Client: My target is a tail assembly chaperone: MKLSDFYYEAEAEKGARMPIPLKDGTDSGEWLNVVSPEADIAVKAMRAFTLAYRAAVGKLKPLRDKCEEQKDFSEYNLKMEDAAGDLNRQLALELVNGWSLDDEFTKENLETLLTQYKRLAEHVVVFHHEQLRQLQEK

My starting design is a 76-residue minibinder: GKTTRERIIEQLREVIAKLEALREHLSEELQDHVAFFKRRLEDEEQTMSPIVLLQAFLDLMPMYADVVAEIKAANQ

Computed backbone of the complex, before any changes:
């Protein structure tokens, strides 16, 4: 075997292709490349995401308790959606390292895409988590 | 799981069950937090959108990972 047969970090950085859905849910035929959960950059990004997410949950705990007492979570759900949306976009910016679009893949262009197509970051986070679950089942 | 919603619910139930299995290692605050999501899922599953379900899962999964890591470190 060669040294390069053990390049697992480079292999993890190759990632996997997540199909990009259109707004109506149908396949666009385009993809984002999402790094493997085992990649160092993914591990670091997930830790930063987890810390920020806990801080947001902590800030909203009084509202959560109020909503539970009133048996109406509408306001809590809206506040969490807003907080989660920003965090999902930041995580997706770290996890995506390529795409099939005709435009040059750059962090600036990726940020534009995730700002214009807000739900796309949610798809990236779900895709990443499903990859992590599959790895853990082994 | 067949649908994204069903898969998220399955994952959420699994992580809740895993955290409940480790309840003696959870602070009272974390136990309360897990119980909160368990009650919401039991009472409101039919009205929770996929994004709300995903948010609950993203809240709990890192807690489980941290608890497991703390247990492993304490046993070293």
């Amino acid at each position: 075997m060669k040294l390069s047969d053990f390049y697992y970090e480079a292999e993890a950085e190759k990632g996997a292709r997540m199909p990009i859905p259109l707004k109506d849910g149908t396949d666009s035929g385009e993809w984002l490349n999402v790094v493997s959960p085992e990649a160092d950059i993914a591990v670091k990004a997930m830790r930063a995401f987890t810390l920020a997410y806990r801080a947001a949950v902590g800030k909203l705990k009084p509202l959560r308790d109020k909503c539970e007492e009133q048996k109406d979570f509408s306001e809590y759900n809206l506040k969490m959606e807003d907080a989660a949306g920003d965090l999902n976009r930041q995580l997706a910016l770290e996890l995506v390292n390529g795409w099939s679009l005709d435009d040059e893949f750059t962090k600036e262009n990726l940020e534009t895409l995730l700002t214009q197509y807000k739900r796309l970051a949610e798809h990236v986070v779900v895709f990443h988590h499903e990859q992590l679950r599959q790895l853990q089942e082994k | 799981g067949k649908t994204t919603r069903e898969r998220i619910i399955e994952q959420l139930r699994e992580v809740i069950a895993k955290l409940e299995a480790l309840r003696e290692h959870l602070s009272e605050e974390l136990q309360d937090h897990v119980a909160f999501f368990k009650r919401r899922l039991e009472d409101e599953e039919q009205t929770m959108s996929p994004i709300v379900l995903l948010q609950a899962f993203l809240d709990l999964m890192p807690m489980y990972a941290d608890v497991v890591a703390e247990i492993k470190a304490a046993n070293q």

How does it sit on the target?

Consultant: It has three helices, but no placement on the target that can be trusted. Every structure and binding outcome discussed here is a computed prediction, not a measurement.

Client: What do the binder mutations F36D and R40N, both in helix 2, do to affinity?

Consultant: They reduce predicted affinity. This variant has no reliable placement either, so contacts cannot explain the loss. The start remains the parent sequence, the best design so far, from which each variant is made.

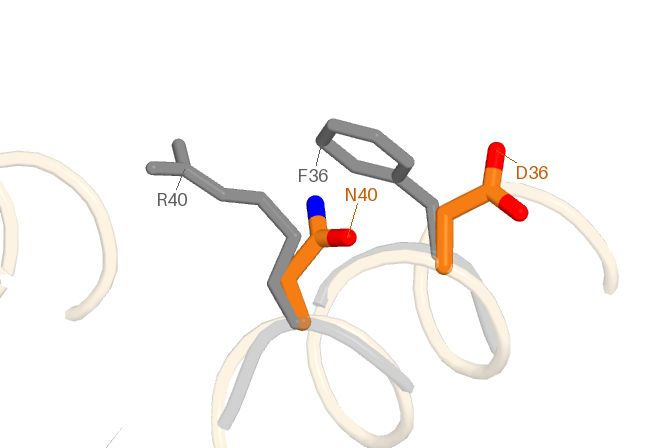
F36D and R40N, with the old binder laid onto the new pose, old side chains gray and new ones orange; target residues, blue in close-ups, are too distant to draw. Dashes in these pictures mark polar contacts in a single prediction; the text follows the consensus of the predictions, so the two can differ.

Client: Does R40E alone weaken or strengthen the grip?

Consultant: It weakens the modelled grip. The charge is reversed, but with the position still uncertain, no target residue can be blamed.

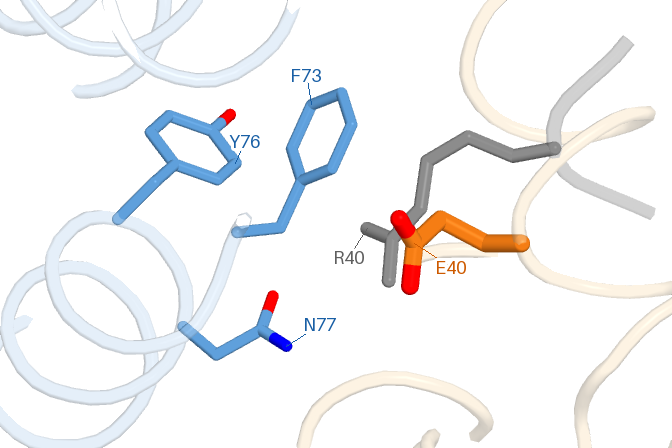
R40E, with target F73, Y76 and N77.

Client: After the F36H mutation, does binding go down?

Consultant: Yes, predicted binding goes down. Histidine is more polar than phenylalanine, which may matter, though there are no dependable contacts to judge by.

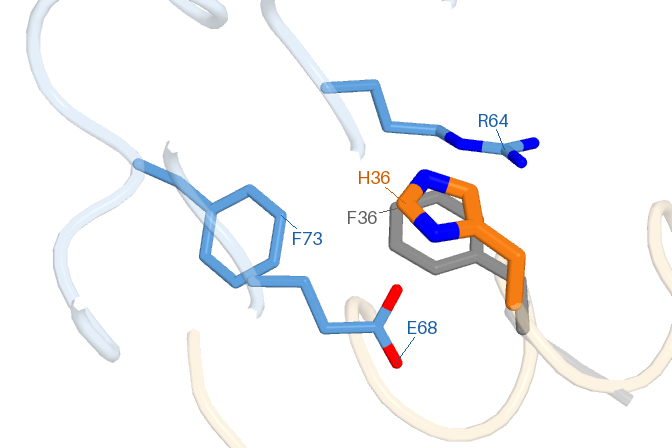
F36H, with target R64, E68 and F73.

Client: Does binding get worse or better with two aromatic replacements, F36Y and R40F?

Consultant: Worse, by the prediction, and the binder still fails to settle. None of these replacements improves on the original pair.

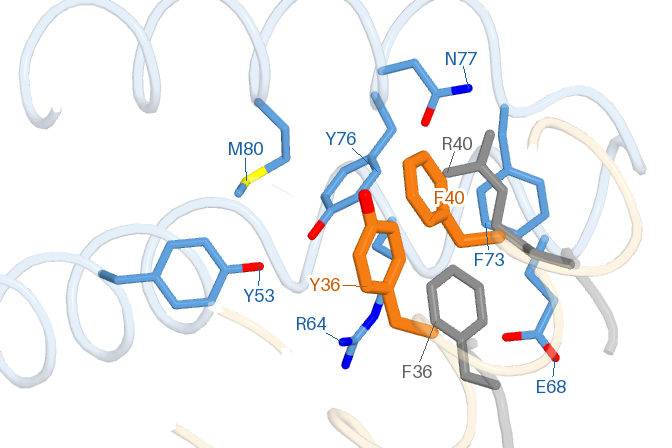
F36Y and R40F, with target residues including R64, F73, Y76 and N77.

Client: What do E10D in helix 1 and D59N in helix 3 do to affinity?

Consultant: They leave predicted affinity about where it is. A placement does emerge, with binder N59 against target Y53 and no lasting partner for binder D10, but the parent sequence stays.

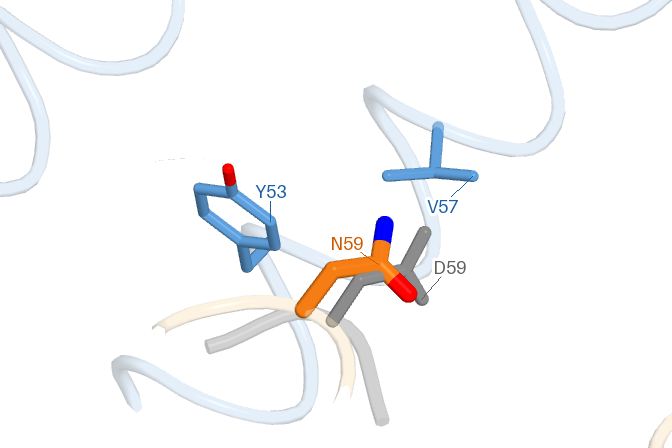
D59N, with target Y53 and V57.

Client: Do R7Q in helix 1 and L58V in helix 3 weaken or strengthen the grip?

Consultant: They are predicted to weaken it. Both shorten a side chain, but the placement is too uncertain to supply a reason.

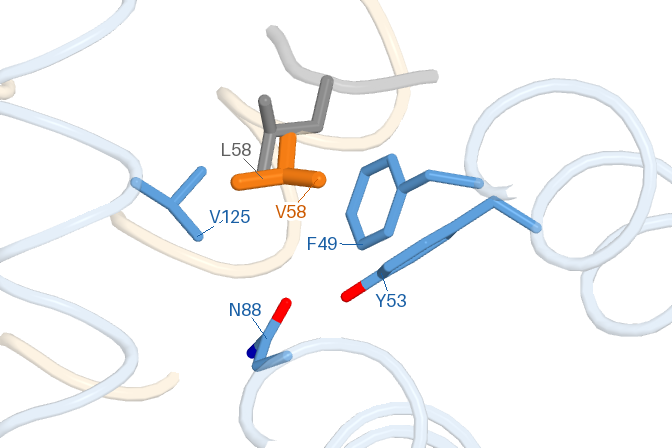
L58V, with target F49, Y53, N88 and V125.

Client: After Q55Y, in helix 3, does binding go down?

Consultant: No, predicted binding rises sharply. Binder Y55 lies against target F49, Y53, A84, N88 and V125, and hydrogen-bonds to both the side chain and backbone of N88. A ring with a polar tip plausibly anchors the helix in this largely hydrophobic patch. This becomes the parent sequence.

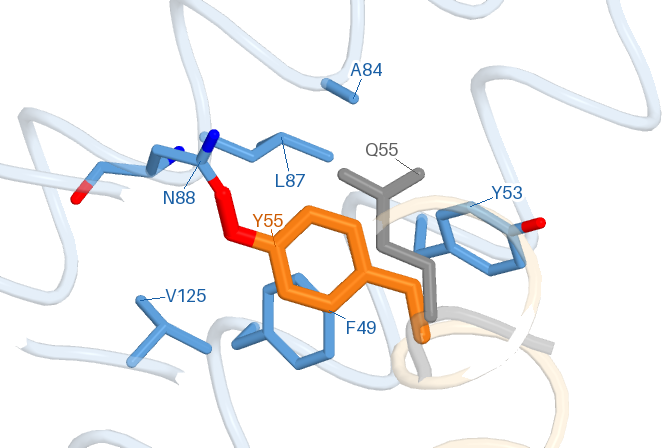
Q55Y, with the old binder laid onto the new pose, among target F49, Y53, A84, L87, N88 and V125.

Client: Y55S replaces that tyrosine, and F57L replaces a ring resting on target H129. Together, worse or better?

Consultant: Far better in the prediction, and both are carried forward. Binder S55 still touches target F49 and Y53 and hydrogen-bonds to N88, while binder L57 keeps the H129 contact. Binder T4, S49 and I51 gain contacts with target V126, E81 and A84 respectively, as helix 2 loses some. Smaller side chains may let the binder seat differently, but neither mutation can take the credit alone.

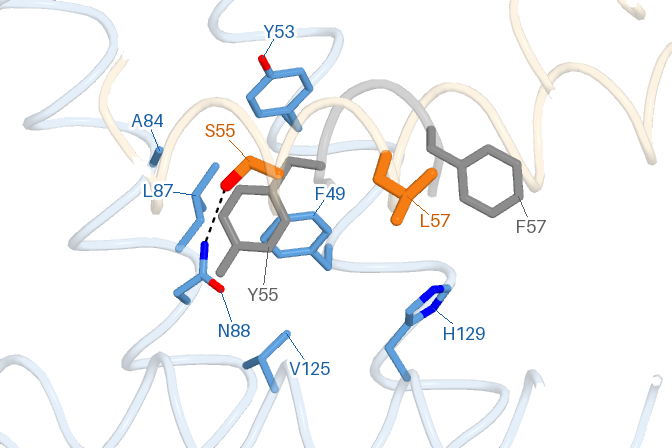
Y55S and F57L, with target residues including F49, Y53, N88 and H129.

Client: Binder Q11, in helix 1, hydrogen-bonds to target H129 and touches R133. What does Q11F do to affinity?

Consultant: It greatly reduces computed affinity. The ring touches both target residues but cannot make the hydrogen bond, and binder L58 loses contact with target H129. This spot seems to suit a slimmer, polar side chain.

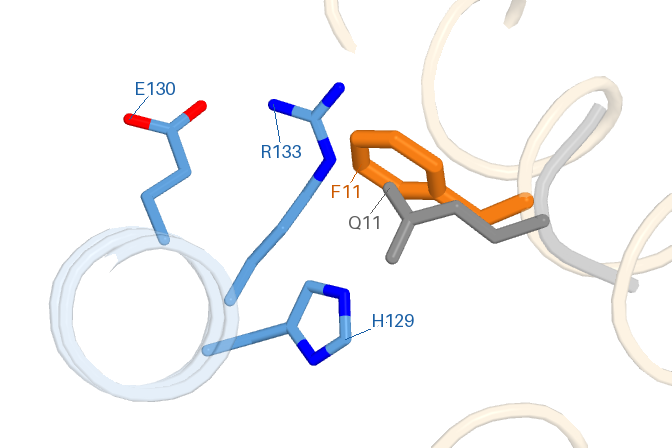
Q11F, with target H129, E130 and R133.

Client: Binder E14 has no regular partner, while L58 nestles against target M46, F49 and H129. Do E14W and L58V weaken or strengthen the grip?

Consultant: They weaken the predicted grip severely. Binder W14 reaches target E137. Binder V58 keeps target M46 and F49 but loses H129 and a backbone hydrogen bond to T50. Valine may be too short, and it is less suited to helices, though the tryptophan could also contribute.

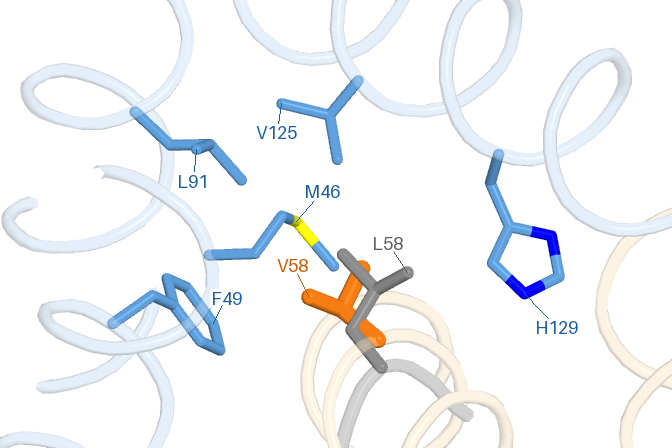
L58V, with target M46, F49, L91, V125 and H129.

Client: Binder I51 touches target A84, N88 and E122, and binder S55 bonds to that same N88. After I51H and S55Y, does binding go down?

Consultant: Yes, predicted binding falls steeply, and the placement becomes unreliable again. Tyrosine at 55 helps in an earlier parent sequence, so it is not simply forbidden. Losing the hydrophobic isoleucine, or crowding two rings a helical turn apart, may be the trouble.

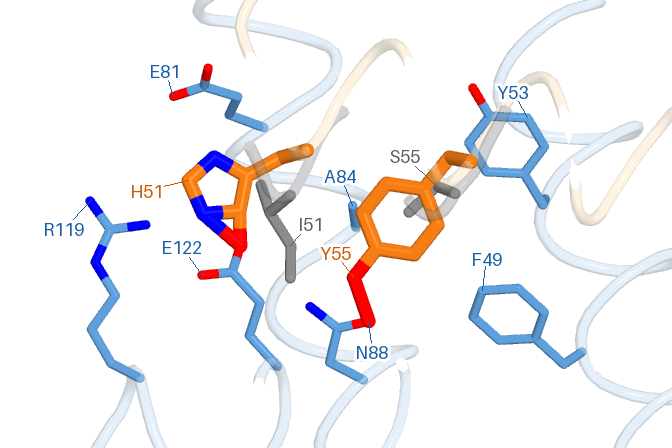
S55Y and I51H, with target residues including F49, Y53, A84, N88 and E122.

Client: Binder F36 lies against target R64, F73 and Y76, and binder V52 against target M80 and E81. Is binding worse or better with F36Y and V52M?

Consultant: It is expected to be far worse. Binder Y36 gains a hydrogen bond to target N77 but leaves R64, which also loses its salt bridge to binder D32. Binder M52 adds target Y53. The extra bulk may shift helix 2, though the two effects cannot be separated.

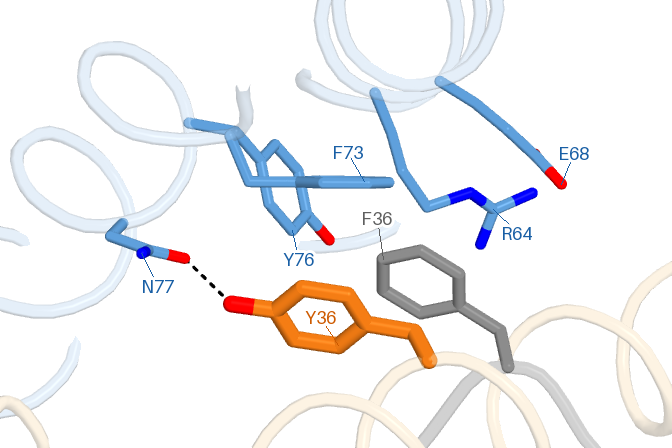
F36Y, with target R64, E68, F73, Y76 and N77.

Client: Binder R7 forms a salt bridge with target E130, binder L58 sits by target M46, F49 and H129, and binder M63 touches target R54. What do R7Y, L58F and M63E do to affinity?

Consultant: They cut predicted affinity heavily. Binder Y7 touches target V126 and H129 but has a hydrogen bond to E130 in place of the salt bridge. Binder F58 adds target V125 and loses the backbone bond to T50, while binder E63 pairs with target R54. The lost charge pair or crowding at 58 may outweigh the new contacts.

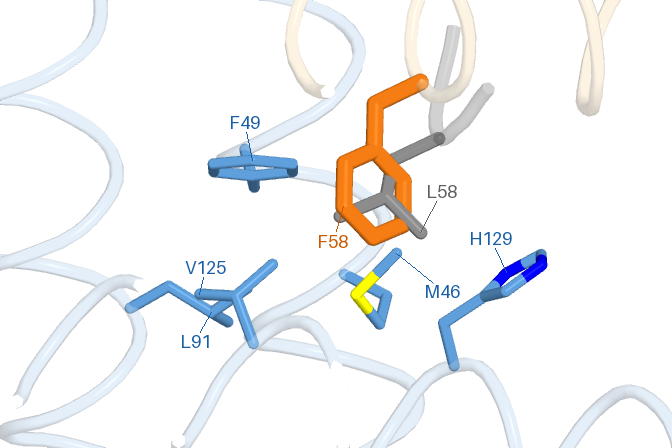
L58F, with target M46, F49, L91, V125 and H129.

Client: Binder D59 touches target Y53 and forms a salt bridge with R54. Binder M61 rests on target H129, and binder P62 grazes target T50 and R54. Do D59Y, M61E and P62V weaken or strengthen the grip?

Consultant: They strengthen the modelled grip, and all three join the parent sequence. Binder Y59 gives up the salt bridge but spreads over target T50, Y53 and R54. Binder E61 hydrogen-bonds to target H129 and pairs with the positive R133, and binder V62 settles on target T50. Removing a proline may also steady helix 3, but each mutation's share is unknown.

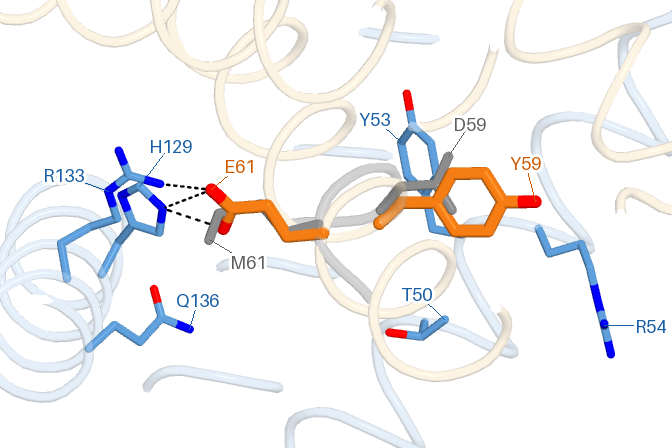
D59Y and M61E, with target T50, Y53, R54, H129, R133 and Q136.

Client: Binder P50 only brushes target E122, and binder D66 has a salt bridge to target R47. After P50D and D66N, does binding go down?

Consultant: No, predicted binding stays about level, and neither is kept. Binder D50 puts a negative charge near target E122, and binder N66 loses the bridge. Both look unfavorable, so the contacts do not explain this tolerance.

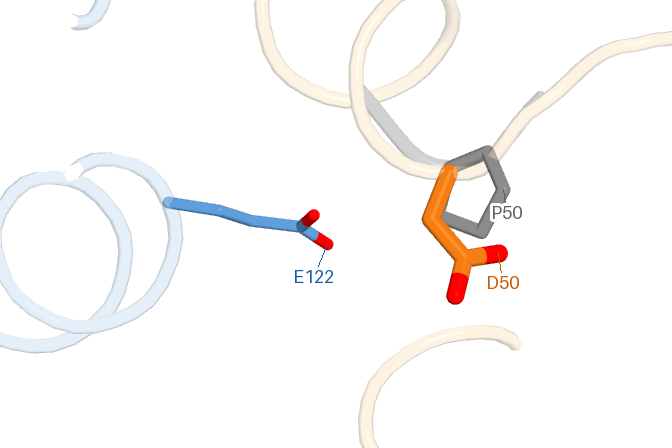
P50D, with target E122.

Client: Binder F37, in helix 2, leans on target Y53, and binder T47, in a loop, just reaches target N77. Worse or better with F37I and T47P?

Consultant: Better, as predicted, and this becomes the parent sequence. The new residues only skim those same partners. However, binder H33 now packs against and hydrogen-bonds to target Y53, and binder Q46 bonds to target D72, though binder R40 loses its bond to target N77. The gain may be indirect, with isoleucine making room or proline stiffening the loop.

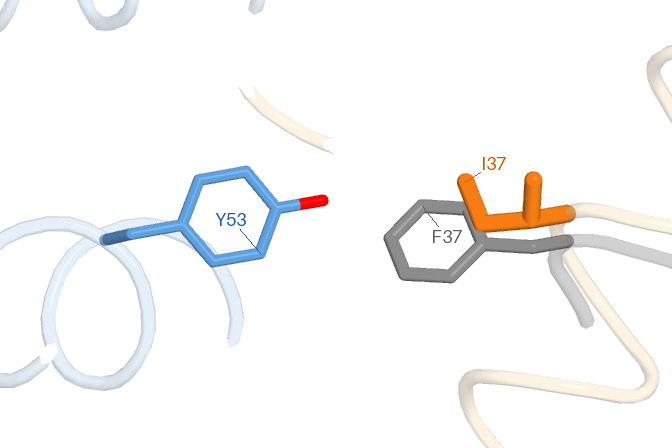
F37I, with target Y53.

Client: Binder A56 has only a glancing contact with target Y53. What does A56S do to affinity?

Consultant: It leaves computed affinity essentially alone, so the parent sequence stands. The serine hydrogen-bonds to target Y53, which perhaps only repays the cost of taking its hydroxyl out of water.

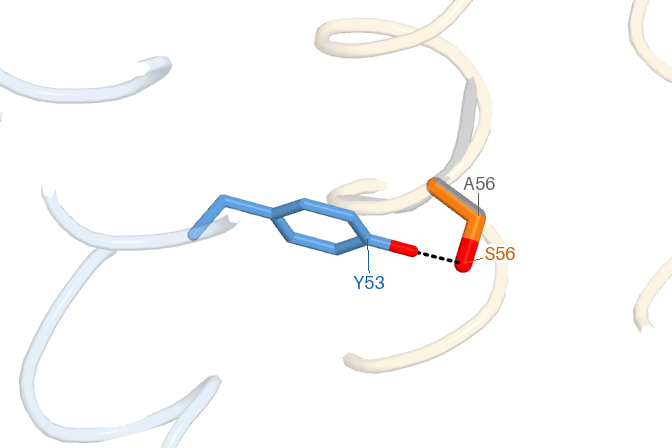
A56S, with target Y53.

Client: Binder R39 pairs with target E68 but lies near the like-charged R64. Binder E61 engages target H129 and R133, and binder M63 now touches target T50. Do R39M, E61N and M63T weaken or strengthen the grip?

Consultant: Neither: the predicted grip is much the same, and they are not kept. Binder M39 and N61 merely graze target F73 and H129 respectively, and binder T63 has no stable partner. Two salt bridges go, perhaps offset by relief of the repulsion and a restored hydrogen bond from binder Q11 to target H129.

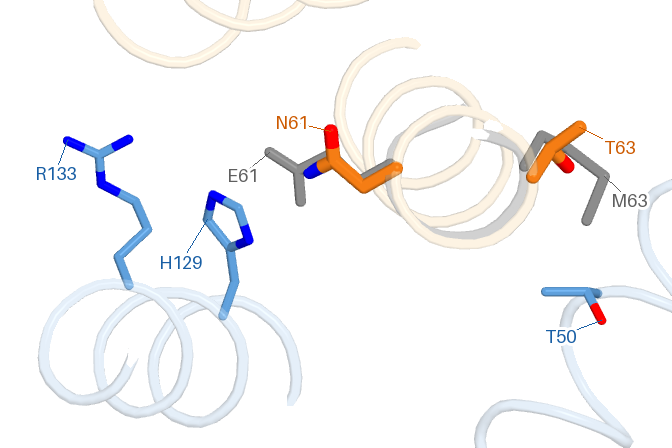
E61N and M63T, with target T50, H129 and R133.

Client: Which design ranks best overall?

Consultant: The one carrying F37I, T47P, Q55S, F57L, D59Y, M61E and P62V. It is predicted to bind far better than the start, with a confidently modelled interface. Its sequence is: GKTTRERIIEQLREVIAKLEALREHLSEELQDHVAFIKRRLEDEEQPMSPIVLLSALLYLEVMYADVVAEIKAANQ

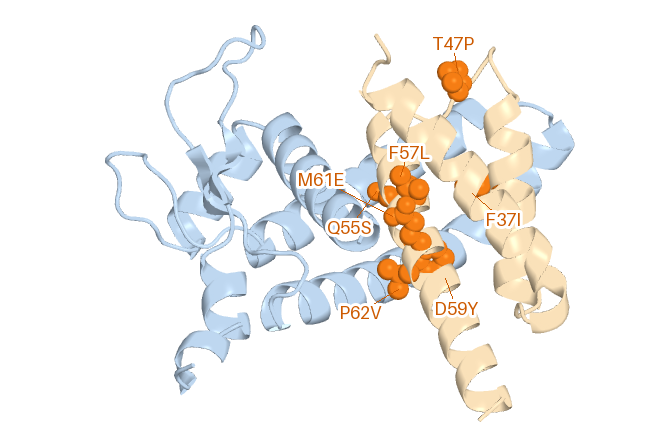
The whole final complex, with the target pale blue, the binder pale orange and side chains that differ from the start as orange spheres.

Client: So what does this target want from a binder?

Consultant: The predictions favor a largely hydrophobic face on helix 3. Binder I51, V52, L54 and L58 cover target A84, M80, V125, M46 and F49, and binder Y59 lays a ring across target T50, Y53 and R54. Position 55 does well with a hydrogen bond to target N88, best as a small serine alongside binder L57, and valine at 62 adds packing.

Helix 2 contributes an aromatic F36 against target F73 and Y76, and H33 bonding to target Y53. Around this core, polar residues fit: binder Q11 beside target R133, and binder R7, E29 and D32 opposite target E130, R54 and R64. The salt bridges from binder positions 39, 61 and 66 appear more dispensable.

The predictions argue against phenylalanine at binder position 11, more polar replacements for F36 and an acid at 40. They also discourage valine or phenylalanine at 58, and histidine at 51 beside tyrosine at 55, although that evidence comes only from combined mutations.